# Recognition of Dnd system-associated protein 4 by a helical minibinder

A tryptophan lay among the helices of the binding site on Dnd system-associated protein 4, from Cyanobacteriota, with hydrophobic side chains and charged groups for neighbors. A 66-residue minibinder presented two helices to this surface. All structures and binding outcomes described here were computed rather than measured.

Target sequence: MSLNRIRISKEQADFVKSLLSEDGSTGPFQTYADIIAFAAALGVIQKHSVSVTNPAKEPAPISVEIFVSRGYDWLFKLLAIALTQDPKILSVHDPQAEEQRLRIFEEYANGGLEKLRERLKGSVDYTERISLIINQTRSKKQDTPDEFDLSRFL

Starting binder: MSYEEEEEEKEEFLLMIFVEALQEILEKLMRKVKGTSDPRLQRALSKIQEEADDFEEKLEKRRRRR

Co-folded model of the target and the binder:
């Protein structure tokens, strides 16, 4: 049951809703799946994961099929291999490997939401601030301490 | 440009630069794996790269329809 759905901690529910561009919110993302995918990548980059012990009711747990339909099945694989560097985690039709990929995705998404919330605190333009975060990852070189230091990740 | 079109363009921009950043991570992983000589890991990363390229191409098509 939980193996096919991605859950968000109750602590992050209001923040996640604020990142949507609809339902009276001016956030930069159109769907929860996009928010959660971005957050999972951020969590892995910053090596920060959080177990979900008190899941939110809204947003309700999101079906893995919704992430796949948005084109994110490659991201599940990328994040899992980046963390484990073990090709067995990519085994197709191995339920334990699939469960581990999804658990990684869920826990690092919730960890990434914590980090994103900290980075956006006090911001009035989430789109601009998020684009700066992403662009700092792309332009990262030596000489500057940065939470997006890809050399530490790899 | 309408309000709805402007909001869709902002999300598509964020998703595009997000995918580009992830592809840079993937390229670094592929270079690191070359040094370990694990052919299963190399093949897995190449397939992930193909899937990421397909996702980026779909994002480009959505932008062009505007």
């Amino acid at each position: 049951m939980s193996l096919n759905r991605i859950r968000i901690s109750k602590e992050q529910a209001d923040f996640v809703k604020s990142l949507l561009s609809e339902d009276g919110s001016t956030g930069p993302f159109q769907t929860y799946a996009d928010i959660i995918a971005f957050a999972a990548a951020l969590g892995v980059i910053q090596k920060h994961s959080v177990s979900v012990t008190n899941p939110a009711k809204e947003p309700a747990p999101i079906s893995v099929e919704i992430f796949v339909s948005r084109g994110y099945d490659w991201l599940f694989k990328l994040l899992a291999i980046a963390l484990t560097q073990d090709p067995k985690i990519l085994s197709v039709h191995d339920p334990q490997a699939e469960e581990q990929r999804l658990r990684i995705f869920e826990e690092y998404a919730n960890g990434g939401l914590e980090k994103l919330r900290e980075r956006l605190k006090g911001s009035v333009d989430y789109t601009e601030r998020i684009s700066l975060i992403i662009n700092q990852t792309r332009s990262k070189k030596q000489d500057t301490p940065d939470e997006f230091d890809l050399s530490r990740f790899l | 440009m309408s309000y709805e079109e402007e909001e869709e363009e902002k999300e598509e921009f964020l998703l595009m630069i997000f995918v580009e950043a992830l592809q840079e991570i993937l390229e670094k992983l592929m270079r690191k794996v070359k040094g370990t000589s694990d052919p299963r890991l190399q093949r897995a990363l190449s397939k992930i790269q193909e899937e990421a390229d397909d996702f980026e191409e779909k994002l480009e098509k959505r932008r062009r329809r505007r």

The binder's first helix ran from target Phe29 past Phe38 and Arg138 to Leu154, while its second lay against target Trp74, Lys77 and Ile81. Each new design was made from the best so far, called the working design, and compared with it.

## 1. Positions 8, 14 and 20

The predicted interface for p.Glu8Ala, p.Leu14Phe and p.Glu20Ala together was worse than that of the working design. Binder Glu8 had only grazed target Gln30, but Leu14 had rested on target Pro28, Thr127, Ile130 and Ser131, and Glu20 had paired with target Arg138. No reliable pose emerged, so crowding at 14 and lost charge at 20 remained untested explanations.

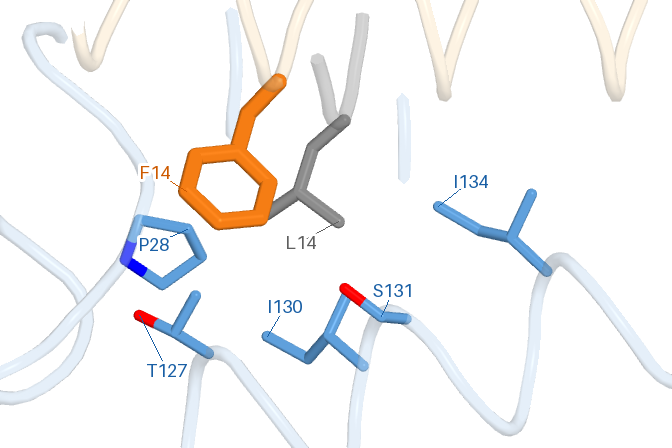
p.Leu14Phe near target Pro28, Thr127 and Ile130, with the old side chain gray, the new one orange and target residues blue. Throughout, dashed lines are the polar contacts of just the one model drawn; some don't hold up in repeat predictions, and the text doesn't count them.

## 2. Positions 14, 24 and 28

The variant carrying p.Leu14Pro, p.Glu24Gln and p.Lys28Val was predicted to be a weaker binder, and its placement was uncertain. Binder Lys28 had made no steady contact. Proline could have disrupted the first helix, and glutamine could not reproduce the salt bridge from Glu24 to target Arg138, but these effects were not separated.

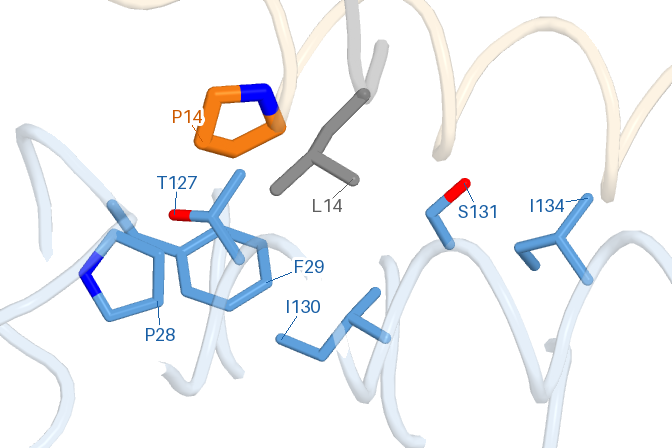
p.Leu14Pro near target Pro28, Ile130 and Ser131.

## 3. Position 20

Following p.Glu20Asp, the modelled complex showed essentially unchanged binding. The shorter acid kept the salt bridge to target Arg138 but no longer packed against it, suggesting that charge mattered more than length. Glu20 was retained.

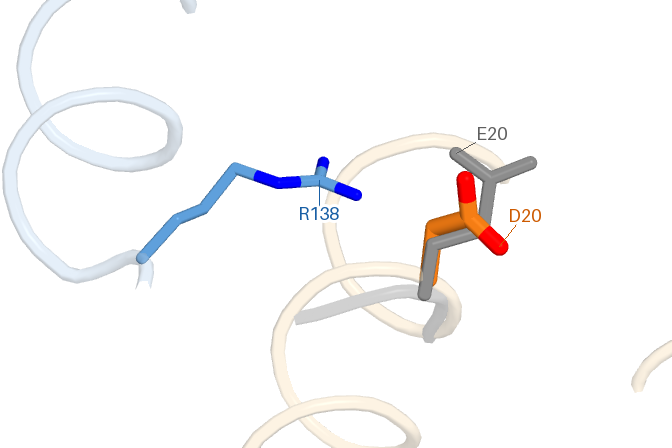
p.Glu20Asp beside target Arg138.

## 4. Position 24

The computed interface for p.Glu24Arg was worse than that of the working design. The mutation replaced a salt-bridge partner of target Arg138 with a like charge. Repulsion was a plausible cause, although no dependable pose showed it.

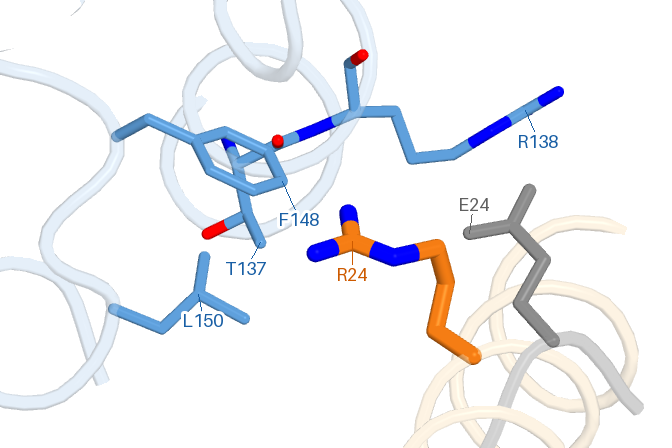
p.Glu24Arg near target Arg138 and Leu150.

## 5. Positions 17, 40 and 41

The variant combining p.Ile17Ser, p.Arg40Tyr and p.Leu41Met was predicted to be a stronger binder and became the working design. Binder Ser17 kept contact with target Ile134 but gave up Ser131, while Tyr40 met target Pro87 as arginine had. Flexible Met41 extended the leucine's contact with target Ile81 to Gln85, Asp86 and Pro87. That broader coverage may have helped, but no mutation was tested alone.

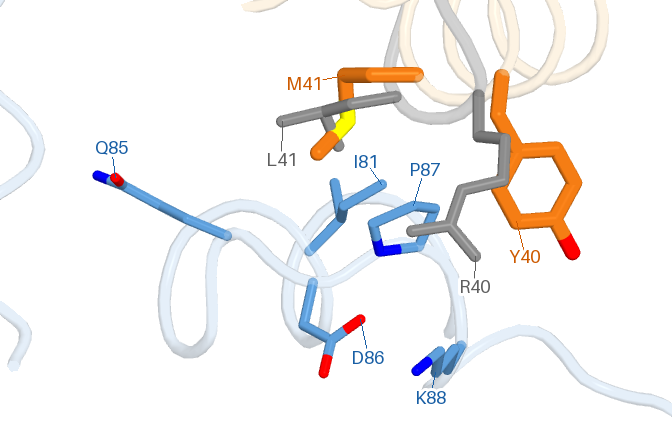
p.Leu41Met and p.Arg40Tyr beside target Ile81, Gln85, Asp86 and Pro87.

## 6. Position 17

Following p.Ser17Gly, predicted binding was about the same. Serine had packed against target Ile134, whereas glycine only brushed Ile134 and Arg138; elsewhere, binder Leu22 gained contact with target Leu78. The serine side chain apparently contributed little, though it stayed in the working design.

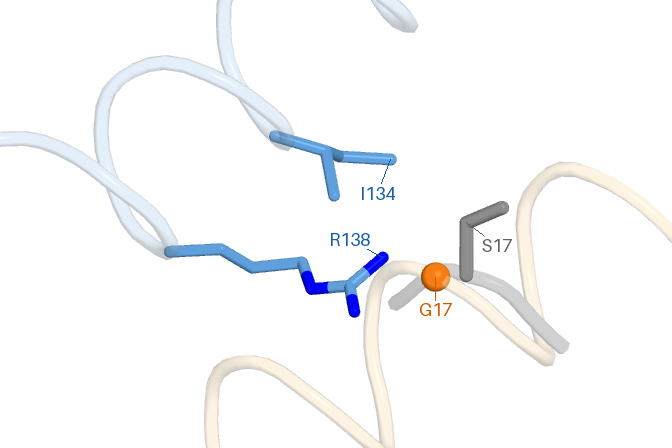
p.Ser17Gly near target Ile134 and Arg138.

## 7. Positions 11, 14 and 18

The modelled interface for p.Glu11Phe, p.Leu14Ala and p.Phe18Gly was far worse, with no trustworthy pose. Binder Glu11 had hydrogen-bonded to target Ser21, Leu14 had covered target Pro28, Ile130, Ser131 and Ile134, and Phe18 had lain on target Ala37, Phe38 and Ala41. Stripping two large hydrophobic side chains from one helical face probably hurt, but no single mutation could be blamed.

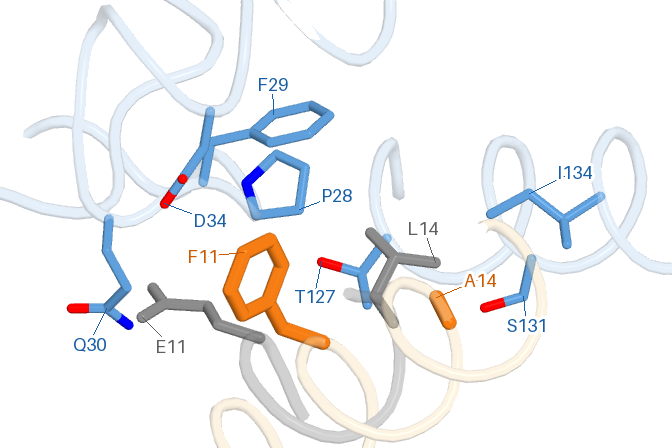
p.Glu11Phe and p.Leu14Ala near target Pro28, Phe29, Gln30 and Ile134.

## 8. Position 11

The p.Glu11His variant was expected to bind more strongly and became the working design. Histidine preserved the hydrogen bond to target Ser21 and the packing on Pro28 and Gln30, while adding packing on Ser21 and Phe29 and a hydrogen bond to the Gly27 backbone. A ring seemed to suit this target loop, even though binder Leu22 lost contact with target Ala41.

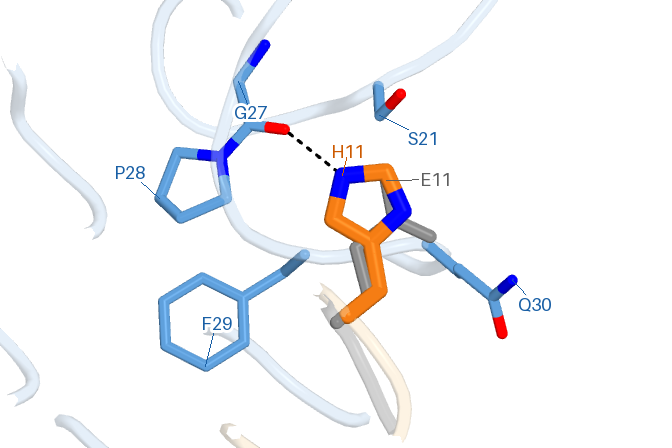
p.Glu11His beside target Ser21, Gly27, Pro28, Phe29 and Gln30.

## 9. Position 21

Following p.Ala21Ser, the complex showed impaired binding in the prediction. Both residues packed against target Arg138, and binder Leu26 and Leu29 even gained contacts, so the contacts did not explain the decline. A hydroxyl without a partner may have been costly here.

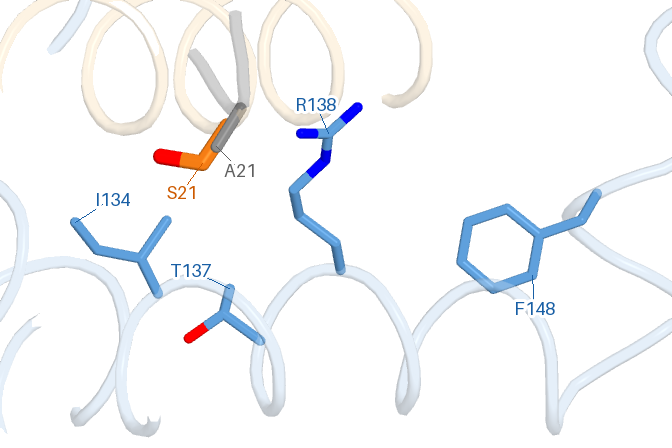
p.Ala21Ser near target Ile134, Thr137 and Arg138.

## 10. Position 41

The predicted interface for p.Met41Lys was worse than that of the working design. Lysine hydrogen-bonded to the target Gln85 backbone and touched Pro87, but abandoned Ile81. Despite gains at binder Leu26 and Leu29, the first helix also lost packing on target Leu150 and Leu154. The polar bond apparently could not repay the lost hydrophobic contact.

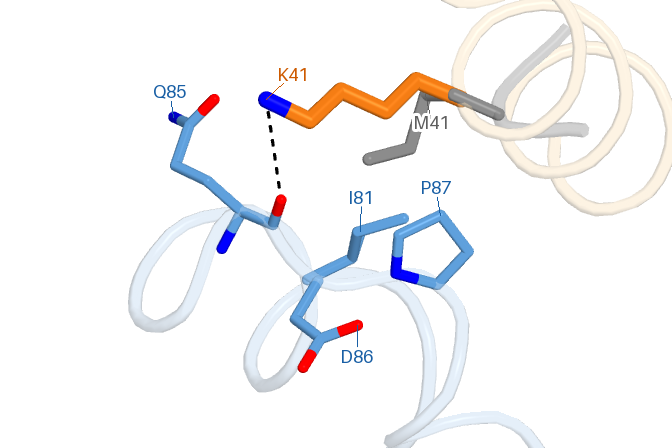
p.Met41Lys near target Ile81, Gln85 and Pro87.

## 11. Position 14

The p.Leu14Arg variant was a weaker binder by prediction. Arginine packed on target Pro28 and Thr127 and hydrogen-bonded to the Pro28 backbone, but surrendered the leucine's contacts with Phe29, Ile130, Ser131 and Ile134. This largely nonpolar patch seemed poorly served by a charged side chain.

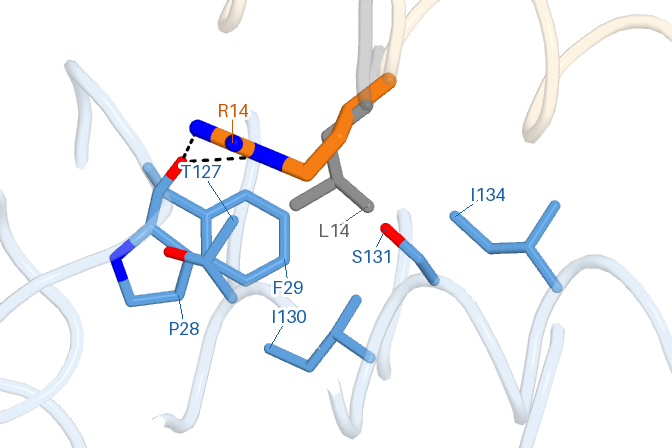
p.Leu14Arg near target Pro28, Phe29, Thr127, Ile130 and Ile134.

## 12. Positions 24, 45 and 55

Following p.Glu24Tyr, p.Leu45Trp and p.Phe55Leu, computed binding was greatly impaired, and the binder could not be placed with confidence. The mutations removed the acid paired with target Arg138, added bulk where leucine had just reached target Ile81, and took away the ring lying on target Gly71, Tyr72 and Trp74. Any of them could have contributed.

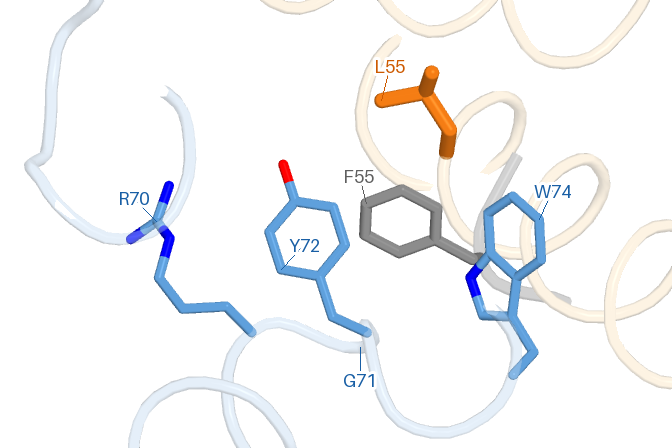
p.Phe55Leu, laid onto the earlier design's pose, near target Gly71, Tyr72 and Trp74.

## 13. Position 18

The modelled interface for p.Phe18Arg was far worse, and no convincing pose was found. Phenylalanine had covered target Ala37, Phe38 and Ala41, a nonpolar surface poorly equipped to offset a buried charge. As a lone mutation, this pointed to binder Phe18 as an anchor.

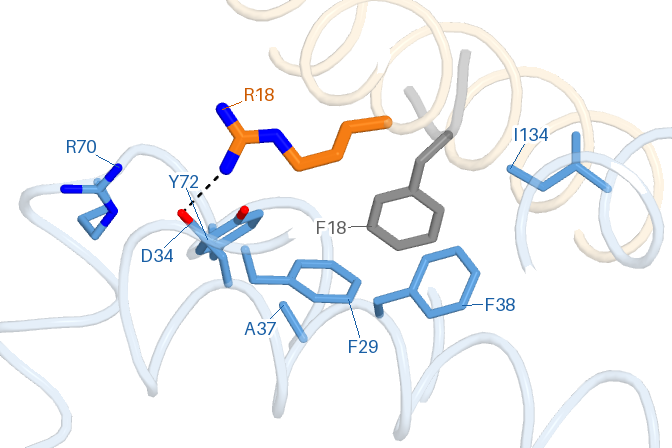
p.Phe18Arg near target Ala37 and Phe38.

## 14. Positions 11 and 36

The variant with p.His11Phe and p.Thr36Arg was predicted to bind more strongly and became the working design. Binder Phe11 gave up the histidine's hydrogen bonds and packed on target Phe29, Gln30 and Asp34. In the binder's loop, where threonine had made no lasting contact, Arg36 hydrogen-bonded to target Gln85 and the Leu154 backbone. Credit could not be divided, but Phe11, also present in design 7, was evidently tolerated here.

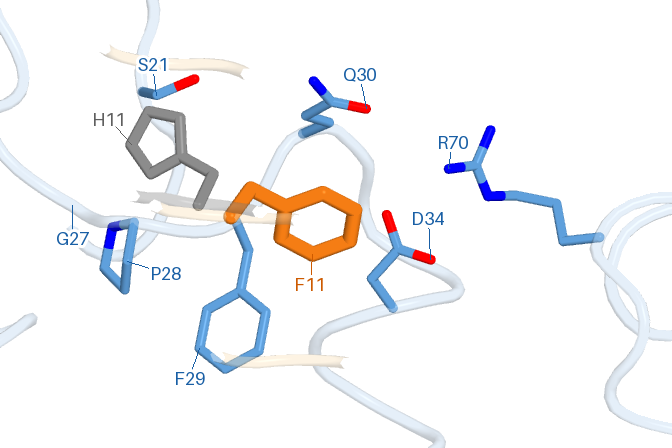
p.His11Phe beside target Phe29, Gln30 and Asp34.

## 15. Position 15

Following p.Leu15Arg, the modelled complex showed severely impaired binding. Leucine had only skimmed target Tyr72, but arginine brought positive charge close to target Arg70, and binder Arg36 lost its bond to target Gln85. Repulsion was the likely cause, suggesting that even a lightly contacting position could restrict charge.

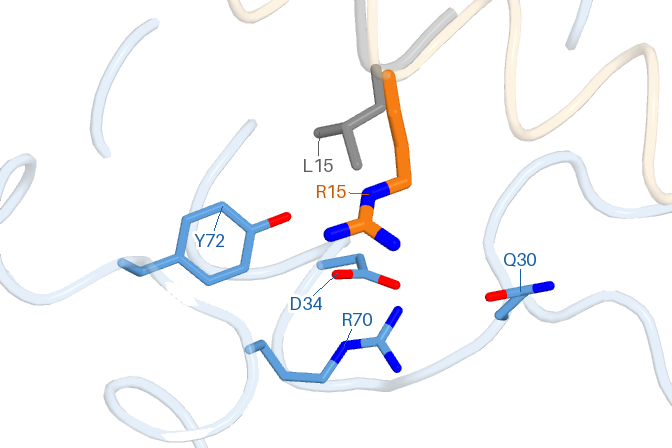
p.Leu15Arg near target Arg70 and Tyr72.

## 16. Positions 18, 40 and 51

The predicted interface for p.Phe18Ile, p.Tyr40Phe and p.Glu51Ala was far worse, with no reliable pose. Binder Phe18 had packed on target Phe38, Ala41 and Leu75, while Tyr40 had scarcely reached target Pro87. Glu51 had formed a salt bridge with target Lys77, albeit near the like-charged Asp73. Losing the ring at 18 or that bridge could have explained the result.

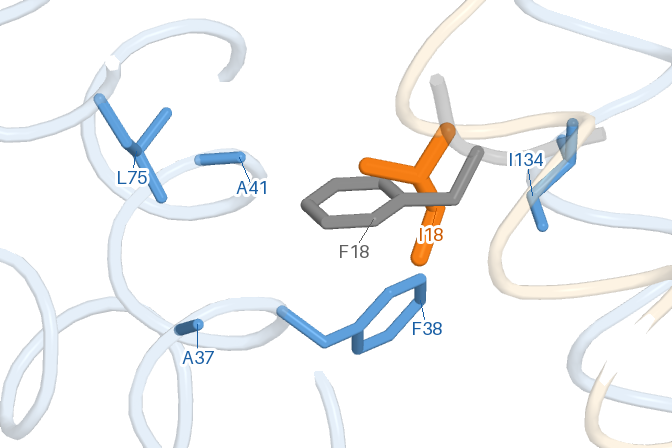
p.Phe18Ile near target Phe38, Ala41 and Leu75.

## 17. Position 21

The p.Ala21Leu variant was a stronger binder by prediction and became the working design. Alanine had met only target Arg138, whereas leucine also reached Ile45 and Thr137, and binder Glu24 and Lys28 gained packing on target Leu150. Together with the serine result, this suggested spare room best filled by a nonpolar side chain.

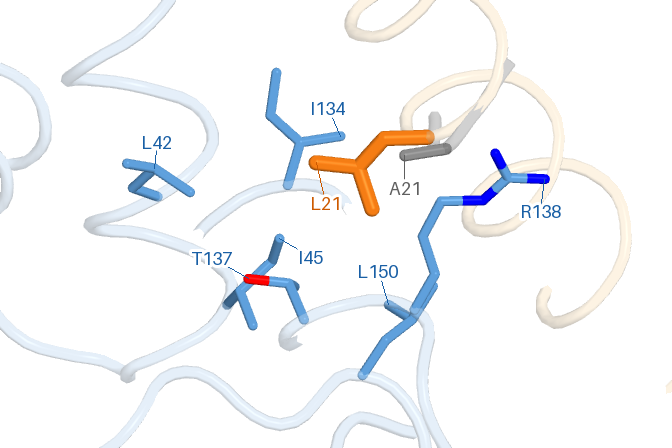
p.Ala21Leu beside target Ile45, Thr137 and Arg138.

## 18. Position 32

Following p.Lys32His, predicted binding was impaired. Lysine had packed on and hydrogen-bonded to target Gln85, which the shorter histidine hardly reached. Binder Glu24, Ile25 and Lys28 also lost contact with target Leu150. The length of lysine may have helped secure this end of the helix.

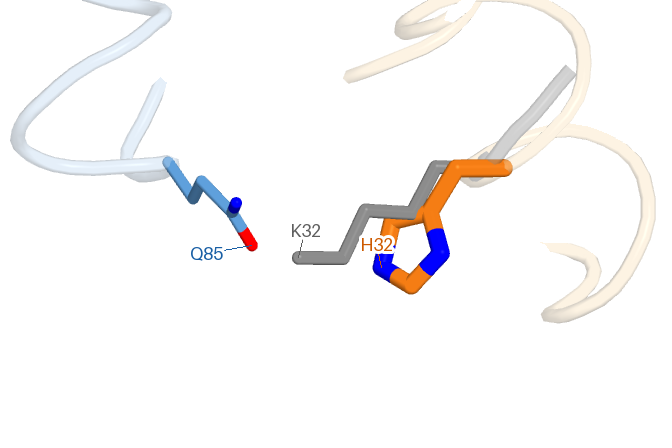
p.Lys32His beside target Gln85.

## The resulting binder and the target's preferences

Design 17 was the best overall, with a confidently modelled interface and predicted binding far better than at the start. It differed from the starting binder at Phe11, Ser17, Leu21, Arg36, Tyr40 and Met41.

Final binder: MSYEEEEEEKFEFLLMSFVELLQEILEKLMRKVKGRSDPYMQRALSKIQEEADDFEEKLEKRRRRR

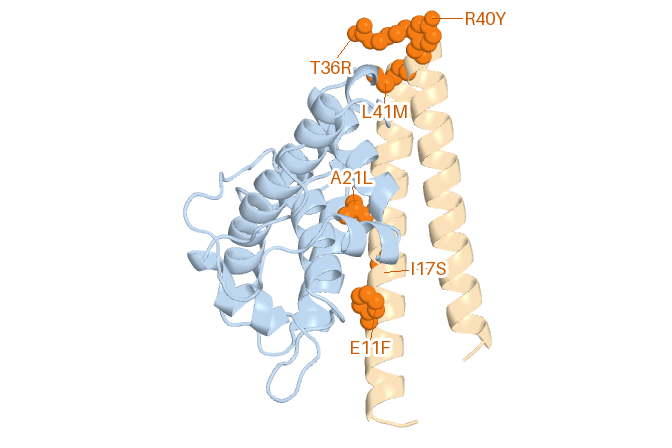
The final complex, with the target pale blue, the binder pale orange and side chains that differ from the start as orange spheres.

The predictions favored a hydrophobic stripe along the binder's first helix: a ring at 11 against target Phe29, leucine at 14 against target Ile130 and Ile134, phenylalanine at 18 against target Phe38, and leucine at 21 reaching target Ile45. On the second helix, they preferred methionine to lysine at 41, beside target Ile81. Binder Leu22, Ile25, Leu29, Ile48 and Phe55 completed the packing around target Trp74, Leu78 and Ala82, though none was tested alone.

Among polar contacts, the predictions supported acids at binder 20 and 24 facing target Arg138, with either length tolerated at 20, and lysine at 32 reaching target Gln85. They allowed serine or glycine at 17. They disfavored positive charge at 14, 15, 18, 24 and 41, serine at 21 and histidine at 32.